# Reshaping an antibody interface with a multi-ubiquitin domain-containing protein

The target is a multi-ubiquitin domain-containing protein, or possibly one domain of it. Its binding site spans strands and loops that carry both charged and nonpolar side chains.

Target sequence: MASGFQRGKKRTPKLEGRGQLESVEREGPFKEWLGMPDLYRYTLVVDGTTYSYQTEDAELPVSVGDRVVFRYKETRAGNWVDRNSLGVAIDPSTYQRDS

Starting antibody Fv: VH: EVQLVESGGGLVQPGGSLRLSCAASGFLLKGDLYNWVRQAPGKGLEWVGEILPQALNDTTHYAESVKGRFTISRDDSKNSLYLQMNSLKTEDTAVYYCARQLVRMDYDNKVRFVMDPWGQGTTVTVSS VL: DIVMTQTPLSLSVTPGQPASISCKSSQSLLHSDGFNLLNWVLQKPGQSPQRLIYEGSKRFSGVPDRFSGSGSGTDFTLKISRVEAEDVGVYYCMQTLTPLTFGQGTKLEIK

Co-folded model of the target and the binder:
Amino acid sequence: MASGFQRGKKRTPKLEGRGQLESVEREGPFKEWLGMPDLYRYTLVVDGTTYSYQTEDAELPVSVGDRVVFRYKETRAGNWVDRNSLGVAIDPSTYQRDS
Amino acid sequence: EVQLVESGGGLVQPGGSLRLSCAASGFLLKGDLYNWVRQAPGKGLEWVGEILPQALNDTTHYAESVKGRFTISRDDSKNSLYLQMNSLKTEDTAVYYCARQLVRMDYDNKVRFVMDPWGQGTTVTVSS
Amino acid sequence: DIVMTQTPLSLSVTPGQPASISCKSSQSLLHSDGFNLLNWVLQKPGQSPQRLIYEGSKRFSGVPDRFSGSGSGTDFTLKISRVEAEDVGVYYCMQTLTPLTFGQGTKLEIK
């Protein structure tokens, strides 16, 4: 069901994912509960690992083939990408630490 | 208008088979986690098994008491879940419920798990 | 499996009086995001289970405010501040951290 609280996961780490975006599948939009906006559900495969992402946007800020970076949470229902964290990876040599 | 409705219950002899259905209305099944839960006469609630979202390849898990005999499946074209029950025993006599475990990420980036809805149940009686 | 233990298993209450039900889990139900994956459901006579409390203390929409949940980790409590006739039934705690497991149920009756 939900992610378990374990000894090695006592702190709440910020998980970071990165890699080549190998595929994207979009479903929806779905009518969720009454009064909720229609949502799209994206299934992403990044370096062979599957992630779920749910958003109102019909487009993603990334394309298949991009090297992507994002934050995510592990759950028993899969890995879920944090809202507004998905983007194309920036070369670290040009990246200052104040973004 | 979010609803789950079970059907297919009935009387069956030990060793027999029965297939239960759980039809969804007001929402699509894929994307969430679903459970079968049963309740023997005069007893409490007992988890039977689960099916994970389509993104996790419909992976299933079962209680030890039913493993190898019961199979959960999903048919998205019919927006329905199924519980195939084989080699039935008298101990399988119960009301069977399906229930959605809704998985959502909210605006504070927390993943929430909410049990809603529960179906109304269908009765299976295993008796000679 | 996470074992859920409820006490008492039966409770007879005069209308208007409070009721309290304890649920203990064999493992912590505290999620890494800081909330407890503990639910309370009520099964009224002849009905399917209905939702009451999620995340240990949060009421579902439509649940009267006389119902309150508290606790964290392994120890949880459901309280009804003033029991009414419509509150009769069996109360179950249920964890959602792993595949579902339920407490044994607490039957609430009016005396």

All structures and binding outcomes here are computed predictions, not measurements. Numbering runs sequentially along each chain, with no antibody scheme. Binder residues are marked VH or VL, and unmarked residues are the target's. Each candidate is built on and compared with the reference, the best design so far.

## Candidate 1: phenylalanine in place of VH Arg104, tyrosine in place of VH Phe113

Is this pair predicted to help binding, hurt it, or be neutral?

Result: It is predicted to help. VH Arg104's salt bridge with Glu32 gives way to VH Phe104 lying against Leu34. VH Tyr113 only grazes Arg76 and Ala77, where phenylalanine packs more closely. Elsewhere, VL Tyr54 reaches Leu34 and VH Gly31 gains a backbone hydrogen bond to Arg41. Covering a nonpolar patch may outweigh the lost charge pair, though neither change is isolated. Both enter the reference.

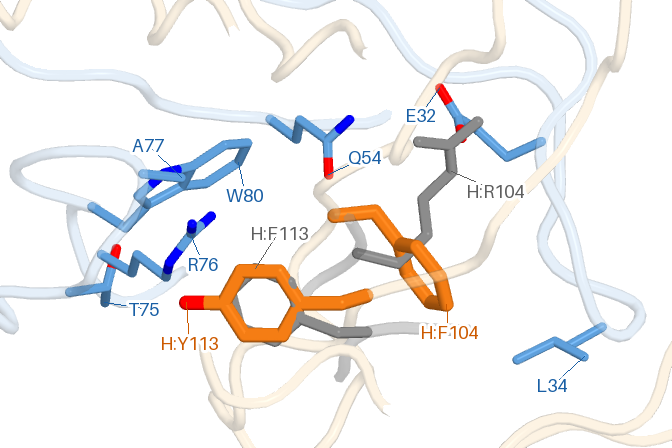
VH Phe104 and VH Tyr113 (orange) replace the old side chains (gray), with target Glu32, Leu34, Arg76 and Ala77 in blue. Throughout, dashed lines are the polar contacts of just the one model drawn; a bond that most other predictions lack is treated as absent in the text.

## Candidate 2: histidine in place of VH Phe104, tryptophan in place of VL Asp33

Should this count as a gain-of-binding variant?

Result: No, it loses predicted binding. VL Trp33 hydrogen-bonds to Thr12 and rests against Lys73 and Thr75, where aspartate makes little contact. However, VH His104 leaves Leu34 and only skims Trp33, Gln54 and Trp80. Its more polar ring may suit this patch poorly. The reference stands.

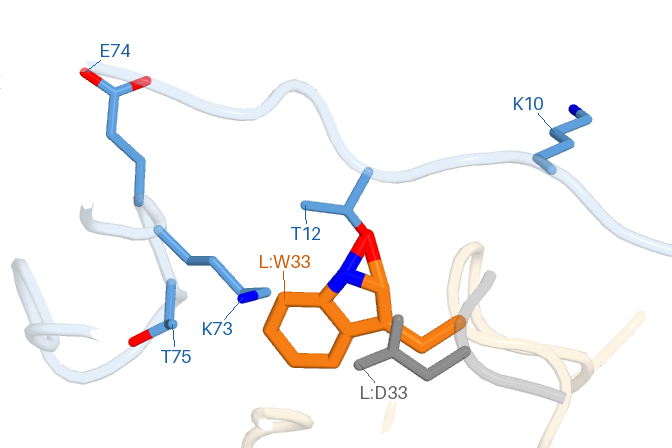
Tryptophan in place of VL Asp33, with target Thr12, Lys73 and Thr75.

## Candidate 3: tyrosine in place of VH Gly26, threonine in place of VH Tyr113

Is this variant predicted to bind more strongly?

Result: No, it is predicted to bind far more weakly. In the reference, VH Gly26 has no stable target contact and VH Tyr113 brushes Thr75, Arg76 and Ala77. The candidate cannot be placed reliably, so the cause is uncertain. Losing either glycine's flexibility or an aromatic ring could distort a loop. Neither change is kept.

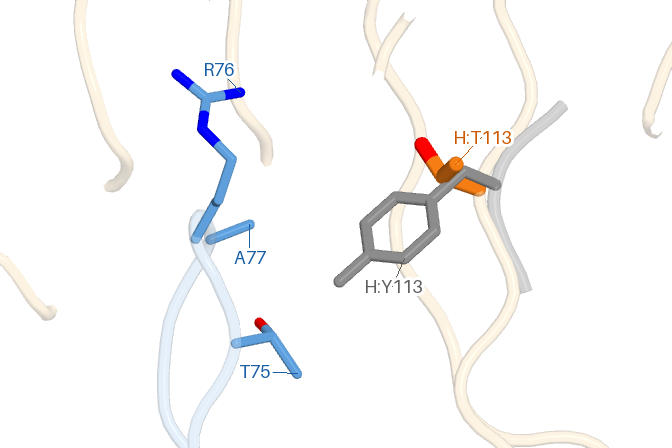
Threonine in place of VH Tyr113, with target Thr75, Arg76 and Ala77.

## Candidate 4: phenylalanine in place of VH Arg112, serine in place of VL Phe60

How does this pair rate: helpful, harmful, or neutral?

Result: Neutral, by prediction. VL Ser60 gives up the packing against Trp33, while VH Phe112 gains it, so one ring may compensate for the other. Contacts with Gln54 and Arg76 also appear, but the Leu34 packing and VH Gly31's hydrogen bond disappear. The reference is unchanged.

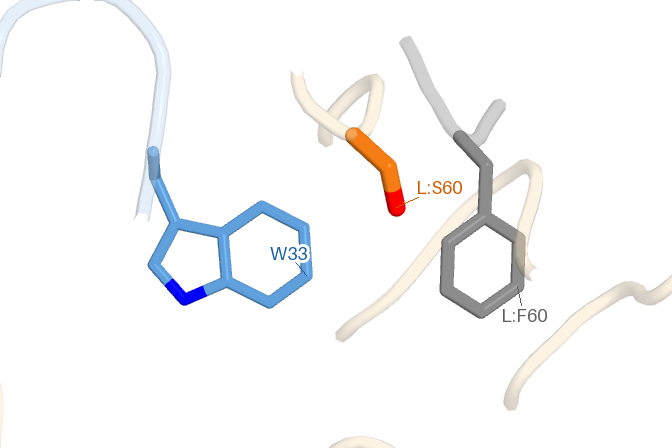
Serine in place of VL Phe60, with target Trp33.

## Candidate 5: tyrosine in place of VL Leu30, arginine in place of VL His31

Should a gain of binding be expected?

Result: No, predicted binding is about the same. VL His31 only grazes Thr12, while VL Leu30 and both replacements make no lasting contact. These positions seem too peripheral to matter much, and neither change is kept.

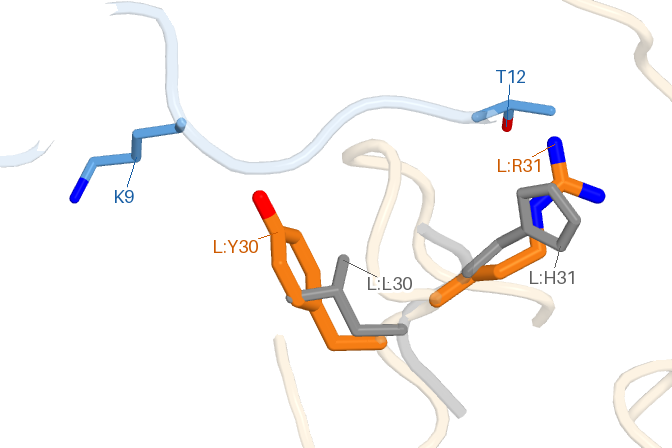
Tyrosine in place of VL Leu30 and arginine in place of VL His31, with target Lys9 and Thr12.

## Candidate 6: asparagine in place of VH Lys30, glutamine in place of VH Asn109

Is stronger binding predicted here?

Result: No, predicted binding is weaker. In the reference, VH Lys30 forms salt bridges with Glu25 and Glu27, while VH Asn109 sits against Asp82 and hydrogen-bonds with Lys73 and Arg83. Removing the charge or lengthening the amide could disrupt these contacts, but the new pose is too uncertain to tell. The reference stands.

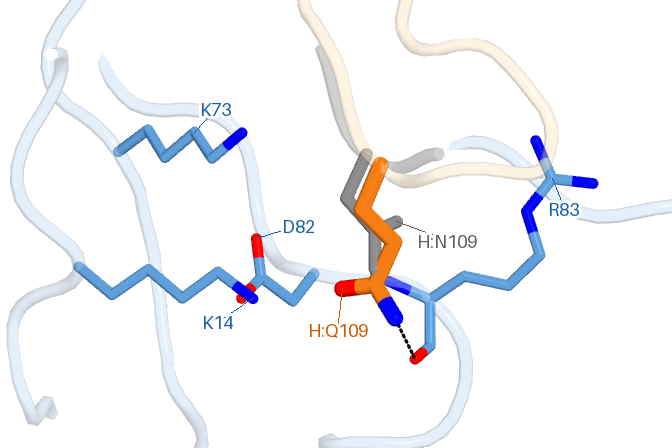
Glutamine in place of VH Asn109, with target Lys73, Asp82 and Arg83.

## Candidate 7: arginine in place of VH Leu29, tyrosine in place of VL Pro99

Do these changes help, hurt, or make no difference?

Result: They help predicted binding. VH Leu29 has no stable contact, whereas VH Arg29 lies against Phe30 and forms a salt bridge with Glu32. This plausibly outweighs its closeness to positive Arg41 and the loss of VH Gly31's hydrogen bond. VL Tyr99 loses proline's faint contact with Arg76. Both changes carry forward, their separate effects unknown.

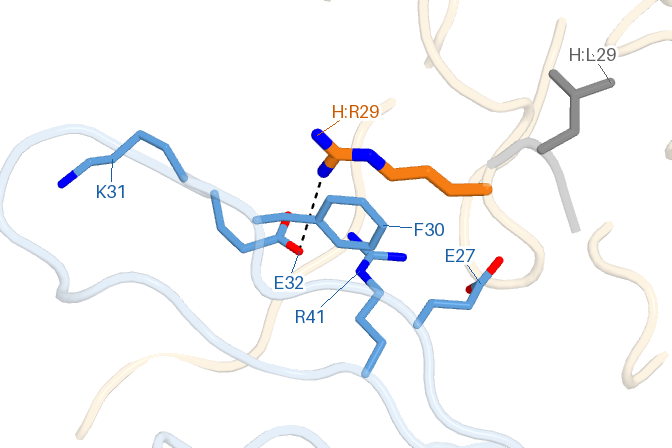
Arginine in place of VH Leu29, with target Phe30, Glu32 and Arg41.

## Candidate 8: lysine in place of VH Asp32, glycine in place of VH Pro53

Does this qualify as a gain-of-binding variant?

Result: No, predicted binding falls sharply. VH Asp32 forms a salt bridge with Arg41; VH Lys32 pairs with Glu32 instead and probably repels Arg41. VH Gly53 loses proline's contact with Ala77 and may loosen its loop. VH Gln101 and VH Tyr113 also lose their hold on Arg76. Both changes are dropped.

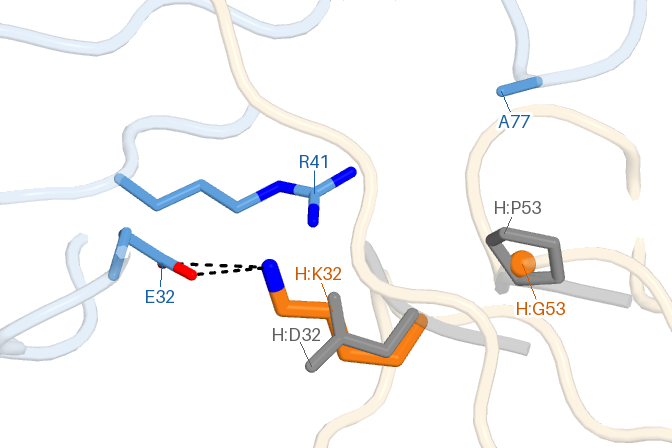
Lysine in place of VH Asp32 and glycine in place of VH Pro53, with target Glu32, Arg41 and Ala77.

## Candidate 9: valine in place of VH Phe104, tyrosine in place of VH Asp106

Is this variant expected to bind more tightly?

Result: No, it is expected to bind more weakly. In the current reference, VH Phe104 covers Trp33 and Met36, but valine reaches only Met36. VH Tyr106 meets Met36 more fully than aspartate does, while VH Tyr107 loses Pro37. Valine may be too small for this patch. The reference stands.

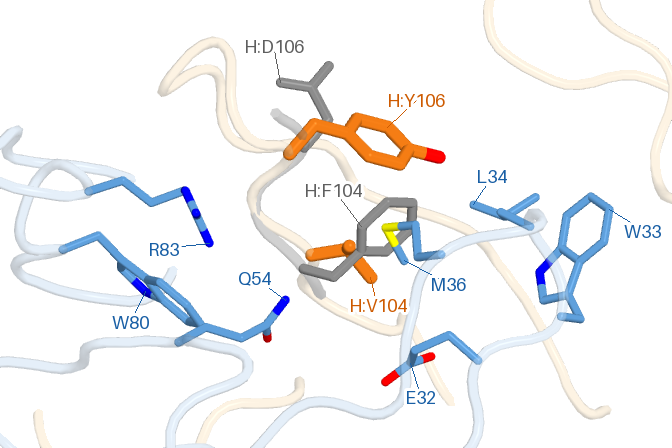
Valine in place of VH Phe104 and tyrosine in place of VH Asp106, with target Trp33, Met36 and Arg83.

## Candidate 10: glutamate in place of VH Gln101, glutamine in place of VL Leu37

Is this pair helpful, harmful, or neutral?

Result: Helpful, as modelled. VH Gln101's hydrogen bond to Arg76 becomes a salt bridge, since glutamate adds a negative charge with almost the same shape. VL Gln37 lightly touches Arg76, which leucine does not. The charge pair is the likelier cause, though it is not tested alone. Both changes join the reference.

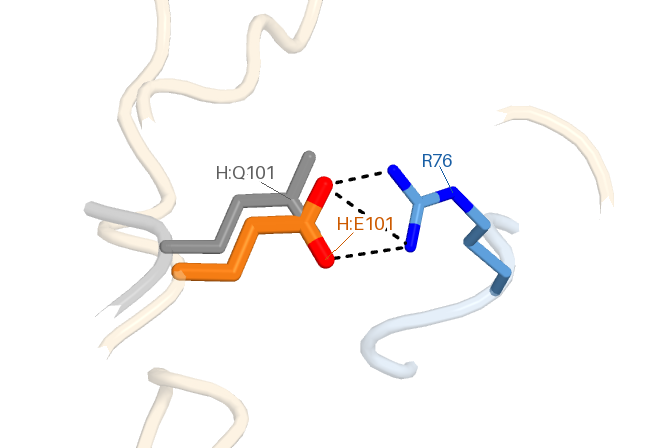
Glutamate in place of VH Gln101, with target Arg76.

## Candidate 11: tyrosine in place of both VH Val111 and VL Gln37

Should this be considered a gain of binding?

Result: No, a large loss is predicted. In the reference, VH Val111 nestles against Thr75 and Trp80, and VL Gln37 lies at the edge of Arg76. Tyrosine may crowd either spot, but no dependable pose emerges to show it. Neither change is kept.

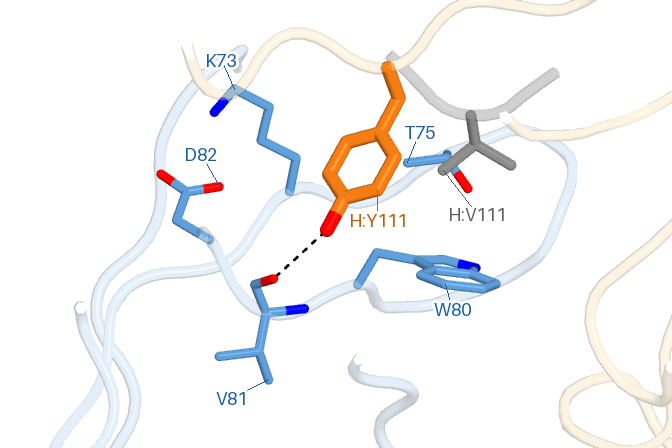
Tyrosine in place of VH Val111, with target Thr75 and Trp80.

## Candidate 12: asparagine in place of VH Asp32, isoleucine in place of VL Phe60

Is this candidate predicted to bind more strongly?

Result: No, predicted binding is far weaker. Uncharged VH Asn32 loses the Arg41 salt bridge, VL Ile60 keeps little of phenylalanine's contact with Trp33, and VH Phe104 leaves Leu34. New hydrogen bonds elsewhere apparently cannot compensate. Together with candidate 8, this suggests that Arg41 needs an acidic partner, although both candidates carry a second change. The reference stands.

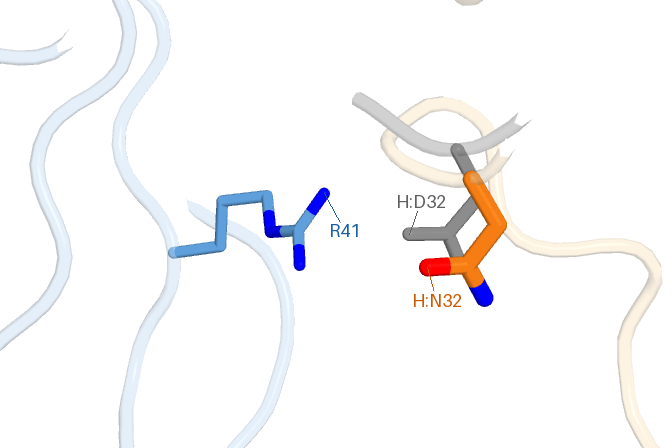
Asparagine in place of VH Asp32, with target Arg41.

## Candidate 13: arginine in place of VH Phe104, phenylalanine in place of VH Tyr113

Does restoring these starting residues help, hurt, or do neither?

Result: It greatly hurts predicted binding. VH Phe104 now spans Trp33, Leu34 and Met36, whereas arginine merely brushes Met36 and Gln54, without regaining its Glu32 salt bridge. VH Phe113 keeps the Arg76 contact and adds Ala77, so losing VH Phe104 is the likelier cause. The reference is unchanged.

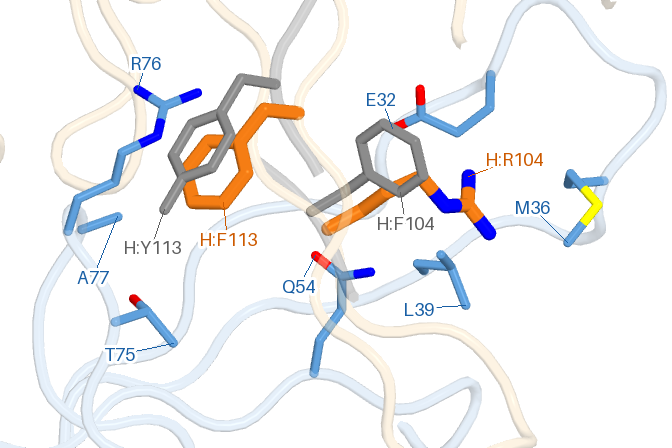
Arginine in place of VH Phe104 and phenylalanine in place of VH Tyr113, with target Met36, Gln54, Arg76 and Ala77.

## Candidate 14: leucine in place of VH Ala55, aspartate in place of VL His31

Is this a gain-of-binding variant?

Result: No, computed binding is comparable. VH Leu55 rests on Thr50 as alanine does, and neither VL His31 nor its replacement holds a target contact. A few contacts appear elsewhere without evident benefit. The reference stays.

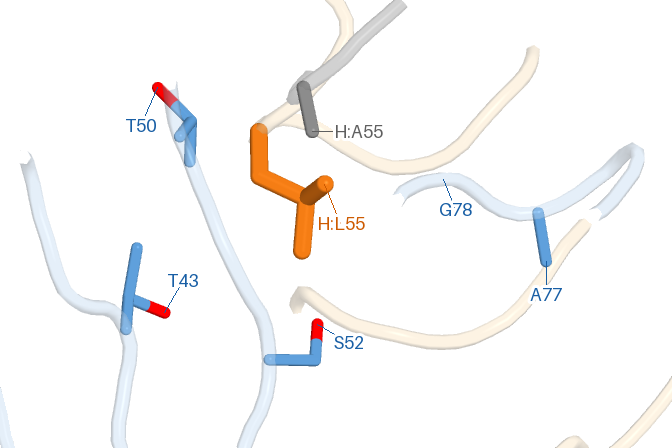
Leucine in place of VH Ala55, with target Thr43, Thr50 and Ser52.

## Candidate 15: isoleucine in place of VH Pro53, leucine in place of VH Ala55

Is tighter binding predicted for this pair?

Result: Yes, predicted binding is stronger. VH Ile53 makes no lasting contact, but VH Leu52 takes over proline's packing against Ala77. VH Leu55 meets Glu25 and Thr43 instead of Thr50, VH Leu56 leaves Ala77 and Gly78, and VH Lys30 gains backbone hydrogen bonds to Glu27 and Arg41. Since candidate 14 carries the same leucine without a gain, replacing proline with isoleucine may let the loop settle differently. Both changes are kept.

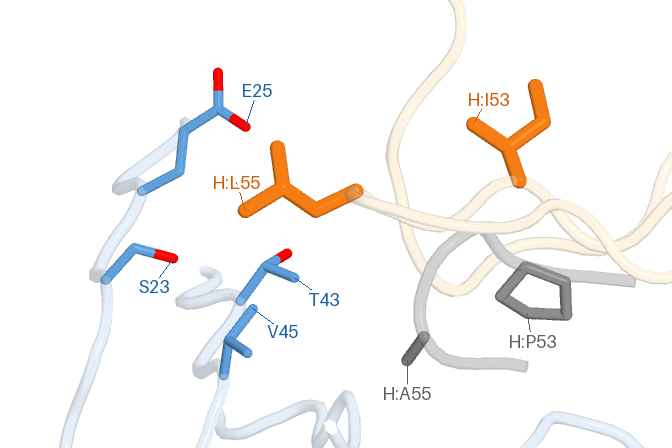
Isoleucine in place of VH Pro53 and leucine in place of VH Ala55, with the old binder overlaid on the new pose beside target Glu25, Thr43 and Val45.

## The final design

Candidate 15 is the best overall, with far better predicted binding than the start. It carries VH Arg29, VH Ile53, VH Leu55, VH Glu101, VH Phe104, VH Tyr113, VL Gln37 and VL Tyr99.

Final sequence: VH: EVQLVESGGGLVQPGGSLRLSCAASGFLRKGDLYNWVRQAPGKGLEWVGEILIQLLNDTTHYAESVKGRFTISRDDSKNSLYLQMNSLKTEDTAVYYCARELVFMDYDNKVRYVMDPWGQGTTVTVSS VL: DIVMTQTPLSLSVTPGQPASISCKSSQSLLHSDGFNQLNWVLQKPGQSPQRLIYEGSKRFSGVPDRFSGSGSGTDFTLKISRVEAEDVGVYYCMQTLTYLTFGQGTKLEIK

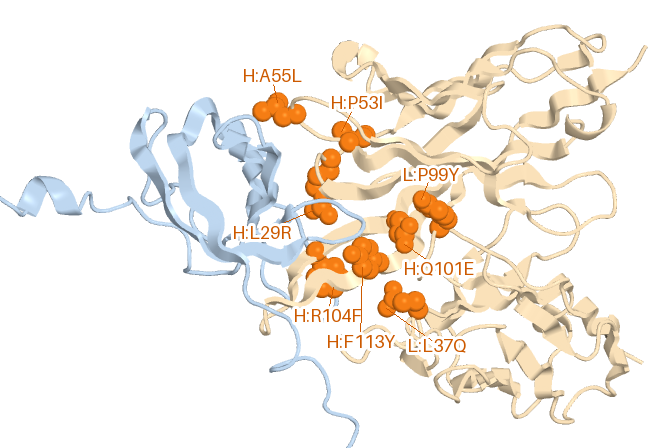
The final complex, with the target pale blue, the binder pale orange and side chains that differ from the start as orange spheres.

## What this target wants from a binder

The predictions favor matched charges: basic VH Arg29 facing Glu32, basic VH Lys30 facing Glu25 and Glu27, and acidic VH Asp32 and VH Glu101 facing Arg41 and Arg76, respectively.

They also favor aromatic cover for Trp33 and Leu34, supplied by VH Phe104, VL Tyr54 and VL Phe60. Aliphatic VH Val103, VH Met105 and VH Val111 gather around Trp80, VH Tyr113 lies against Arg76, and the short amide of VH Asn109 reaches the Arg83 backbone. Nonpolar VH Ile53 and VH Leu55 are favored together.

Because every change comes paired, lessons about single positions are inferences. With that caution, the predictions argue against removing the charge of VH Asp32 or VH Lys30, replacing VH Phe104 with something small or polar, enlarging VH Val111, or shrinking VH Tyr113 to threonine.